The target is 4a-hydroxytetrahydrobiopterin dehydratase from Ottowia.

Target sequence: MSTLPGWRTTTLNAAPAIEKHWRLPGFRQAMALAQAVADLAEQLNHHPDLLVSYGHCTVRWTTHDAGGVTALDLDAARHTDALAERLGATAHTA

Starting nanobody, numbered sequentially along the chain: EVQLVESGGGVVQPGGSLRLSCVASRIDFRDSYMAWYRQTPGNQRDWLATIDSDGITVYADSVKGRFTVSRDNAKNTVYLQMNSLRPEDTALYYCRDDINKYWGQGTLVTVSS

Folding the sequences together gives this model.
């Protein structure tokens, strides 16, 4: 049974979500991960919050019309993990 | 046409435990994604926990470590085990089918001395 290692619940502006942080070698590589996640989001028709800074990419999934974290968010997180692994990103605990 | 029926609510003292059940019908429960929410008067429903078809769970911070969600596919049932209950856990508790976006009728939990 798979898990979602490194994904943590968070409440930003009272909206529950799951969130994970990755390290990459620099800004361009962090943007590449963000772009890959953006492409995933378009295919799922479900879109995350993305934060890119030098050497870091943060991805946050939530389902706004549910007011919470749904299984669509869990599925998106699994796919995000696969993309990050392919791009050489390392999970980072904030 | 999905039907979700919650049960197991009641009155309990602070520190106590309750186990809620949600029985689902007219869905393929093995592929279902289920969640628990609660609602106090005058407020929107608060998300508590989600369990997917593989049994992966995620919890809101306010209940992590005290509440456990589980599923029994043979009985088409999802459970919420609530331990170390507090007066602020007093609410109407709902289960939700995340795929079909249906809600149950709710079961009331009252935590008071």
């Amino acid at each position: 049974m798979s898990t979602l290692p490194g994904w943590r619940t968070t409440t930003l502006n009272a909206a529950p979500a799951i969130e994970k942080h990755w390290r990459l070698p620099g800004f361009r590589q962090a943007m590449a991960l963000a772009q890959a996640v953006a492409d995933l989001a378009e295919q799922l028709n479900h879109h995350p919050d993305l934060l890119v800074s030098y050497g870091h990419c943060t991805v946050r999934w939530t389902t706004h019309d549910a007011g919470g974290v749904t299984a669509l968010d869990l599925d998106a997180a699994r796919h995000t993990d696969a993309l990050a692994e392919r791009l050489g990103a390392t999970a980072h605990t904030a | 046409e999905v039907q979700l029926v919650e049960s197991g609510g009641g009155v309990v003292q602070p520190g106590g435990s309750l186990r809620l059940s949600c029985v689902a019908s007219r869905i393929d429960f093995r592929d279902s994604y289920m969640a628990w929410y609660r609602q106090t008067p005058g407020n929107q429903r608060d998300w508590l926990a989600t369990i997917d078809s593989d049994g992966i769970t995620v919890y809101a911070d306010s209940v992590k470590g005290r509440f456990t969600v589980s599923r029994d596919n043979a009985k088409n049932t999802v459970y919420l085990q609530m331990n170390s209950l507090r007066p602020e856990d007093t609410a109407l508790y709902y289960c939700r089918d995340d795929i079909n976006k249906y809600w149950g009728q709710g079961t009331l939990v009252t935590v008071s001395s």

All structures and outcomes here were computed, so the rankings reflect predicted interface quality and not measured affinity.

## Trial 1: I56K

I56K, in the binder's CDR2, was predicted to be very harmful. The isoleucine had rested against S2 in the target's N-terminal loop, and with lysine there the complex could not be modelled with confidence. A positive charge near the target's R78 may have been unwelcome. The starting sequence remained the working design.

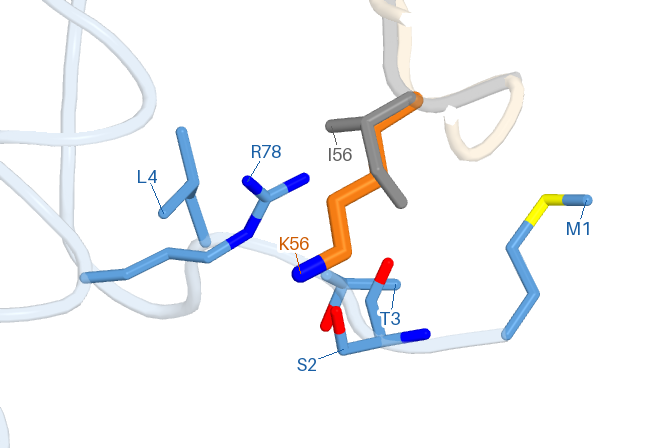
I56K laid onto the earlier pose near target M1, S2, T3, L4 and R78, with the old side chain gray, the new one orange and the target's residues blue. These views use one predicted model apiece and draw its polar contacts as dashes; the text goes by what most predictions agree on, which may be fewer bonds.

## Trial 2: D52P

D52P, also in CDR2, ranked worse and was not kept. The aspartate had formed a salt bridge with R78 on a target helix, whereas the proline variant had no reliable placement. Proline removes the charge, but it also restricts the backbone and may have distorted the loop.

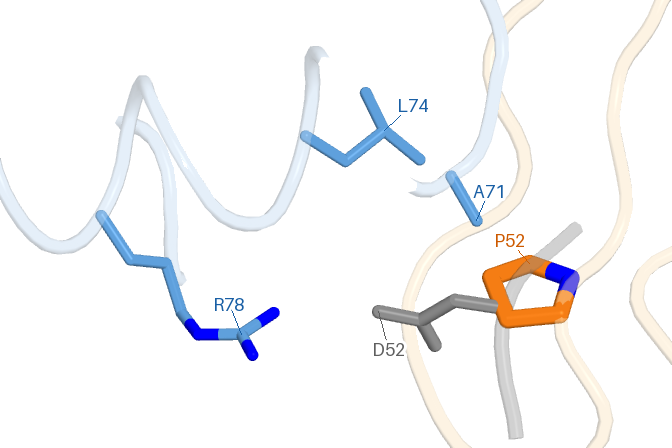
D52P with target A71, L74 and R78.

## Trial 3: Y33H

In CDR1, Y33H was predicted to be helpful and entered the working design. Both rings lay against A71 on the target helix, so the contacts alone did not explain the gain. Histidine keeps a flat face in a smaller side chain, which perhaps fitted more easily against the alanine.

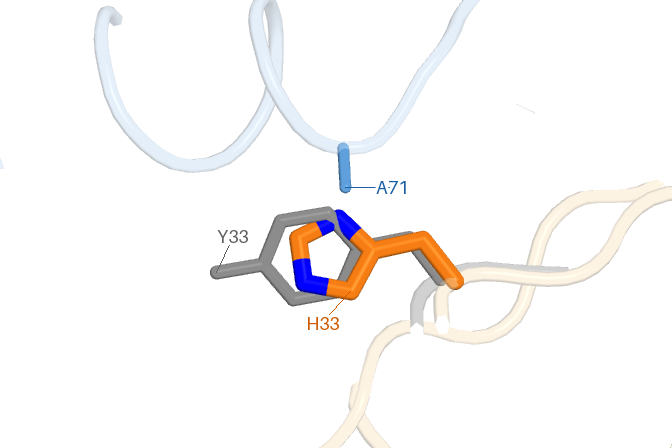
Y33H beside target A71.

## Trial 4: T50I + I56L

With T50I + I56L in CDR2, the binder was predicted to bind more tightly, and both changes were carried forward. T50 had hydrogen-bonded to the backbone of target V69 and leaned on T70. Isoleucine gave up that bond but covered T70, A71 and L74. At binder position 56, isoleucine had only grazed the target's S2, L74 and R78, while leucine settled against L4.

Elsewhere, binder V58 lost its packing with V69 and L74, and binder K101 lost its salt bridge to target D65. The new nonpolar contacts plausibly outweighed those losses, though neither change could be credited alone.

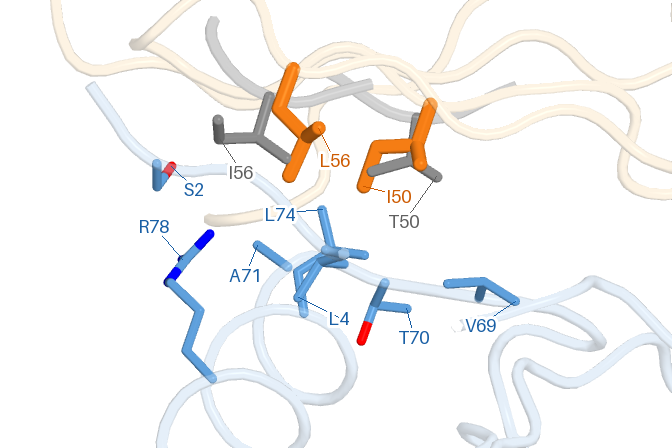
T50I + I56L with target S2, L4, V69, T70, A71, L74 and R78.

## Trial 5: D52Y + R96W

D52Y in CDR2 together with R96W in CDR3 ranked far worse, and neither was kept. The tyrosine traded the salt bridge to target R78 for packing against A71, L74 and D75, plus a hydrogen bond to D75. Binder R96 had only brushed the target's A66 and T70, and tryptophan found no consistent partner. Either bulky ring could have been responsible, and the tyrosine's new contacts did not rescue the pair.

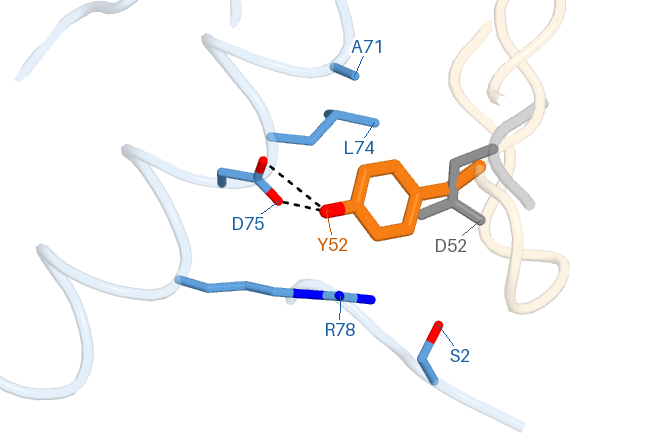
D52Y with target S2, A71, L74, D75 and R78.

## Trial 6: H33L

The predicted effect of H33L was strongly negative, so histidine stayed. Its ring had lain on target A71, and the leucine variant gave no dependable structure of the complex. Since tyrosine had also been accommodated, a flat ring may matter more here than hydrophobicity.

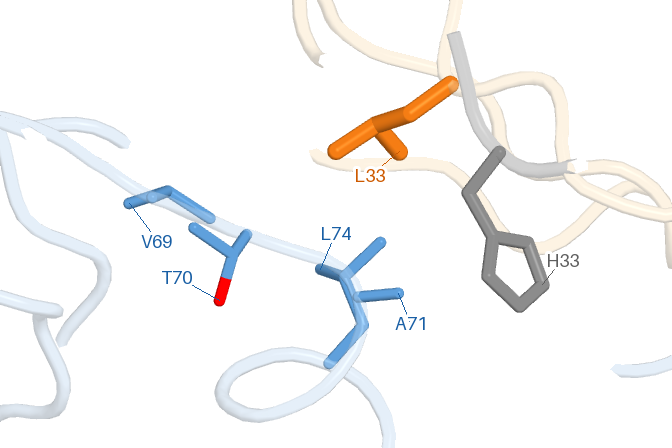
H33L with target V69, T70, A71 and L74.

## Trial 7: D98K

D98K, in CDR3, was predicted to bind much more weakly and was dropped. The aspartate had sat against target T70 and hydrogen-bonded to the backbone of A71. With lysine, the binder's position became uncertain. A short carboxylate is well suited to accepting a bond from a backbone NH, something the longer, positive lysine side chain cannot do.

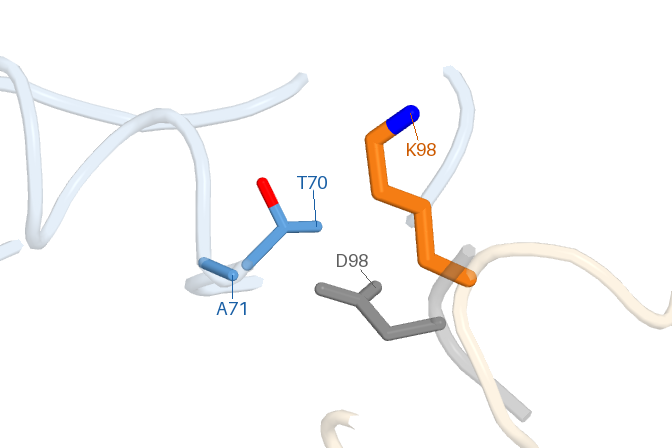
D98K laid onto the earlier pose beside target T70 and A71.

## Trial 8: I50T + V58G

The CDR2 pair I50T + V58G ranked much worse than the working design and was discarded. Threonine recovered the hydrogen bond to the target's V69 backbone while still covering T70, A71 and L74. Binder V58 had lightly touched the target's T9, I18 and L74, and glycine kept only a faint contact with L74.

Binder D61 even gained a backbone hydrogen bond to target T9, and K101 regained its salt bridge to D65. The contacts therefore explained little, although glycine may have left a gap or loosened the binder's strand.

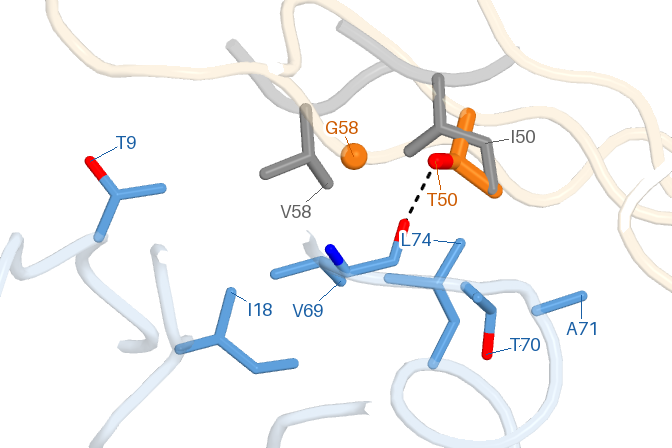
I50T + V58G with target T9, I18, V69, T70, A71 and L74.

## Trial 9: I50F + L56V

I50F + L56V was predicted to be harmful, leaving the working design unchanged. Phenylalanine met the same target residues as isoleucine: T70, A71 and L74. The shorter valine lost leucine's hold on target L4 and only skimmed T3, L74 and R78, while binder V58 regained V69 and L74. Losing L4 was a plausible cause, but a cost from the phenylalanine could not be excluded.

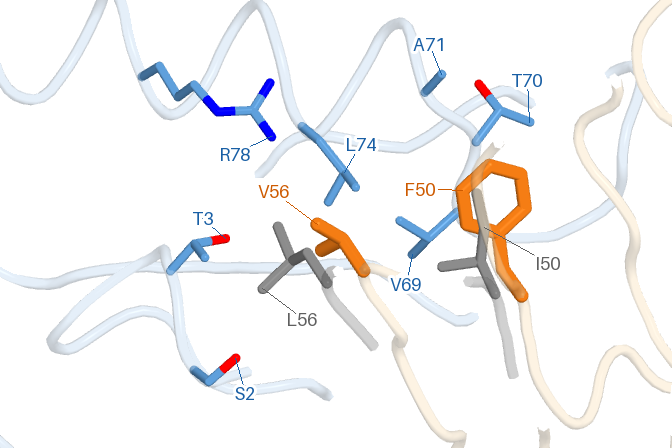
I50F + L56V with target S2, T3, V69, T70, A71, L74 and R78.

## Trial 10: L56W

For L56W the predicted effect was strongly negative, and leucine was retained. Tryptophan kept the contact with target L4 and reached further, to W7, I18 and L74. Binder V58 picked up the target's T9 and V69, and D61 hydrogen-bonded to T11.

However, two hydrogen bonds disappeared: binder Y37 to the target's A66 backbone, and the backbone bond between binder Y59 and target T9. Binder I50 also came off A71. The large ring seems to have made room for itself by shifting the rest of the interface.

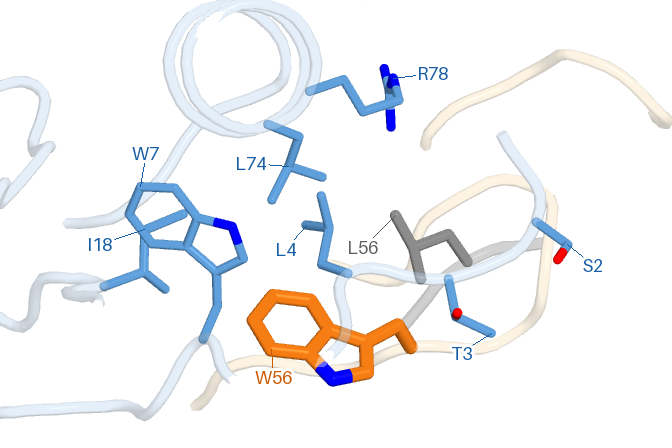
L56W with target S2, T3, L4, W7, I18, L74 and R78.

## Trial 11: D52I

D52I ranked better and became part of the working design. The salt bridge from position 52 to target R78 gave way to isoleucine packing against A71, and the binder's nearby D54 took over the pairing with R78. Binder V58 gained target L74 as I50 lost it. The likely benefit was a compact nonpolar contact on the helix, obtained without leaving the arginine unpaired.

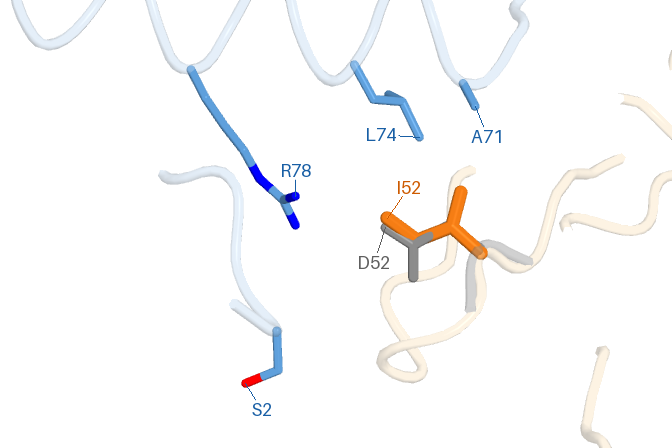
D52I with target S2, A71, L74 and R78.

## Trial 12: H33M

H33M was predicted to be very harmful and was set aside. Where histidine had rested on target A71, methionine left the complex without a trustworthy model. As with leucine, a nonpolar chain seemed a poor substitute for a small, rigid ring.

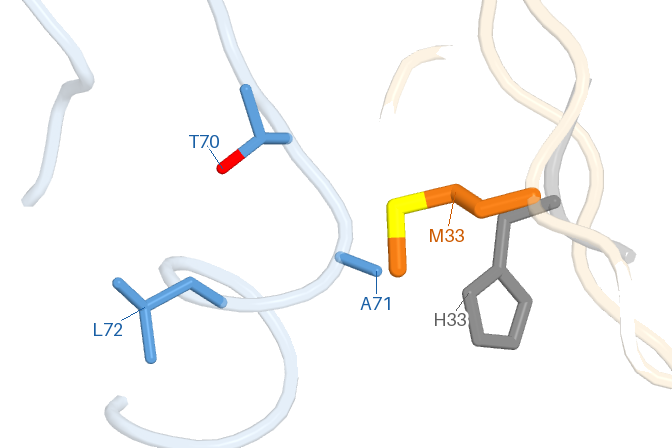
H33M laid onto the earlier pose near target T70, A71 and L72.

## Trial 13: L56S

The L56S variant was predicted to bind more weakly, so leucine stayed. In the current working design it nestled among the target's S2, T3, L4 and L74, whereas serine made only glancing contact with T3 and R78. Binder V58 gained a contact with target M1, which did not compensate. Serine was probably too small and polar to fill the space between the N-terminal loop and the helix.

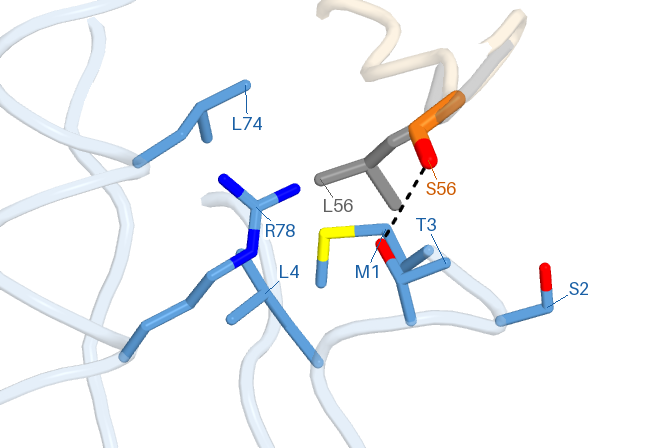
L56S with target M1, S2, T3, L4, L74 and R78.

## Trial 14: I52W

I52W ranked far worse and was not adopted. Isoleucine had fitted against target A71, but no convincing arrangement of the two proteins emerged with tryptophan. The helix surface may leave too little room for so large a ring. That would agree with the tyrosine result in trial 5, although a second change was present there.

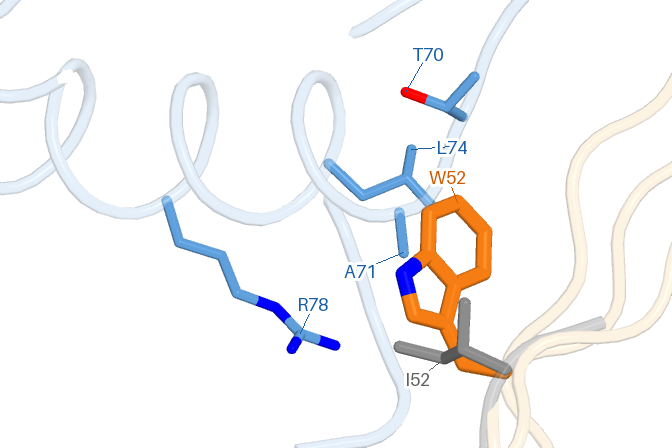
I52W laid onto the earlier pose near target T70, A71, L74 and R78.

## Trial 15: I50V + L56I

Together, I50V + L56I had a negative predicted effect, and the working design stood. Valine lost the packing against target T70 and only brushed V69. Isoleucine at 56 kept T3 but lost the target's S2, L4 and L74. Binder D98 also lost its hydrogen bond to the A71 backbone, though K101 again paired with target D65. Both changes were conservative, yet one removed a carbon and the other moved a branch toward the backbone, apparently leaving a looser fit.

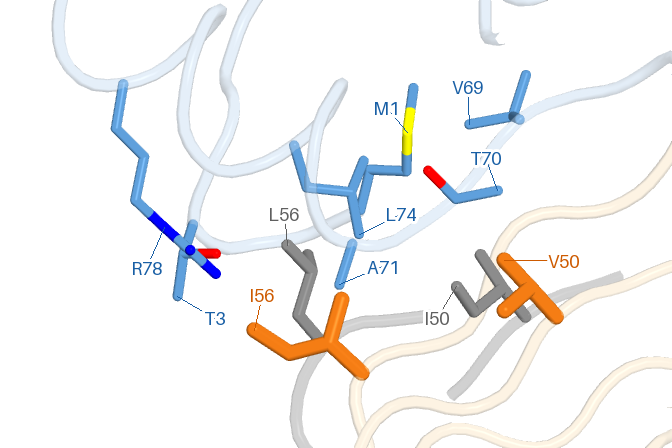
I50V + L56I with target M1, T3, V69, T70, A71, L74 and R78.

## Trial 16: H33W

With H33W, predicted binding was much weaker, and histidine was again retained. The contact with target A71 was replaced by an uncertain placement of the whole binder. Aromatic character alone was therefore not enough, and tryptophan's fused rings were probably too broad for a site that took histidine or tyrosine.

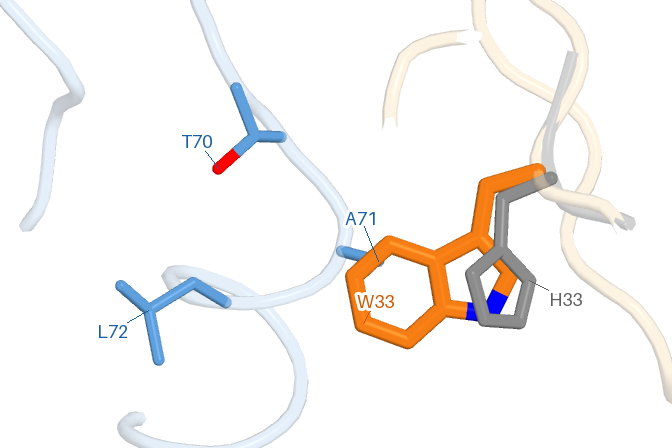
H33W laid onto the earlier pose near target T70, A71 and L72.

## Trial 17: I50L

I50L was predicted to be harmless, ranking about level with the working design, which kept its isoleucine. Leucine extended the contact from target T70 to V69 and L74 as well. Meanwhile, binder L56 lost the target's T3 and L4, and binder D54 exchanged its salt bridge with R78 for a hydrogen bond to the S2 backbone. The gains and losses appear to have cancelled.

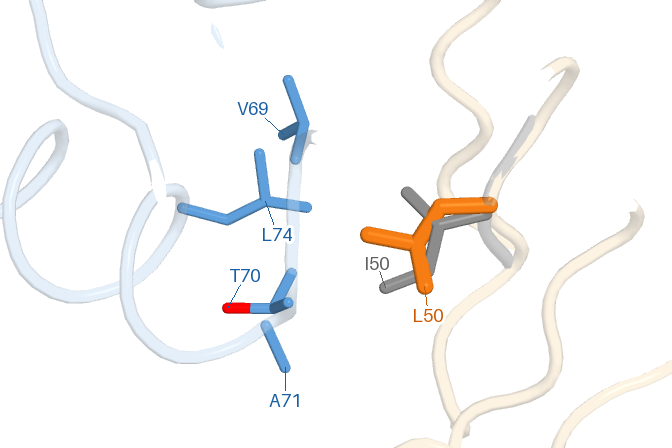
I50L with target V69, T70, A71 and L74.

## Trial 18: I50T + L56F

I50T + L56F ranked worse and was not carried forward. Threonine restored the hydrogen bond to the target's V69 backbone but lost the packing on T70. Phenylalanine kept target L4 and L74 and reached M1 in place of S2 and T3.

Binder Y37 and R96 gained packing against target A66, and the salt bridge from K101 to D65 returned. Against that, binder D54 lost its bridge to R78, and D98 lost its bond to the A71 backbone. Those losses may have dominated, but the two changes could not be separated.

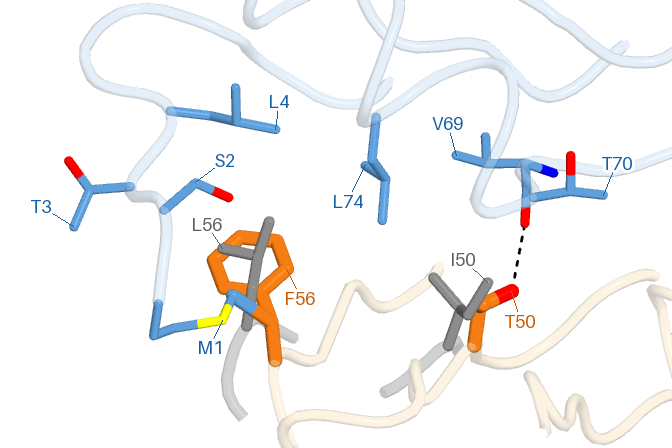
I50T + L56F with target M1, S2, T3, L4, V69, T70 and L74.

## The final design

The best design was the one reached in trial 11, carrying Y33H + T50I + D52I + I56L. It ranked far better than the starting nanobody, and its interface was predicted with confidence.

Final sequence: EVQLVESGGGVVQPGGSLRLSCVASRIDFRDSHMAWYRQTPGNQRDWLAIIISDGLTVYADSVKGRFTVSRDNAKNTVYLQMNSLRPEDTALYYCRDDINKYWGQGTLVTVSS

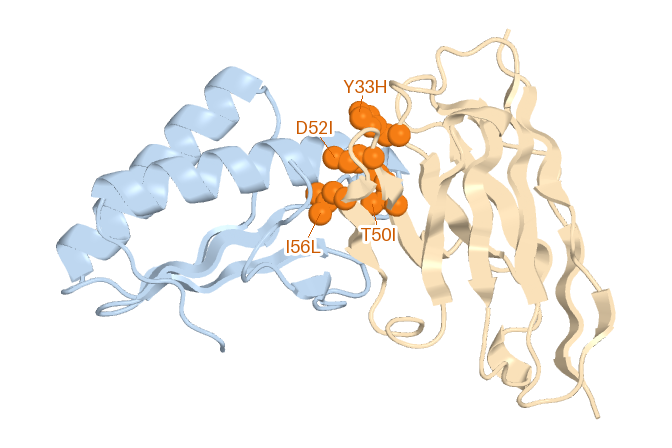
The whole final complex, with the target pale blue, the binder pale orange and the side chains that differ from the start as orange spheres.

## What this target wants from a binder

The predictions favored medium-sized nonpolar side chains in CDR2, facing the target's T70, the helix bearing A71 and L74, and the N-terminal loop. That meant isoleucine or leucine at binder position 50, isoleucine at 52 and leucine at 56, with V58 alongside on L74. At 33 they favored histidine's small ring against target A71.

Around this patch, the preferred design had binder D98 bonded to the A71 backbone and D54 paired with R78. The framework contributed too, with Y37 bonded to the target's A66 backbone, and W47 covering P16, G68 and V69 while bonding to the V69 backbone. Binder Y59 and D61 met target T9. The untested positions among these were supported only by their modelled contacts.

The predictions argued against tryptophan at 33, 52 or 56, lysine at 56 or 98, leucine or methionine at 33, proline at 52 and serine at 56. Extra contacts did not reliably improve the ranking, and a close fit that preserved the surrounding hydrogen bonds seemed to matter more.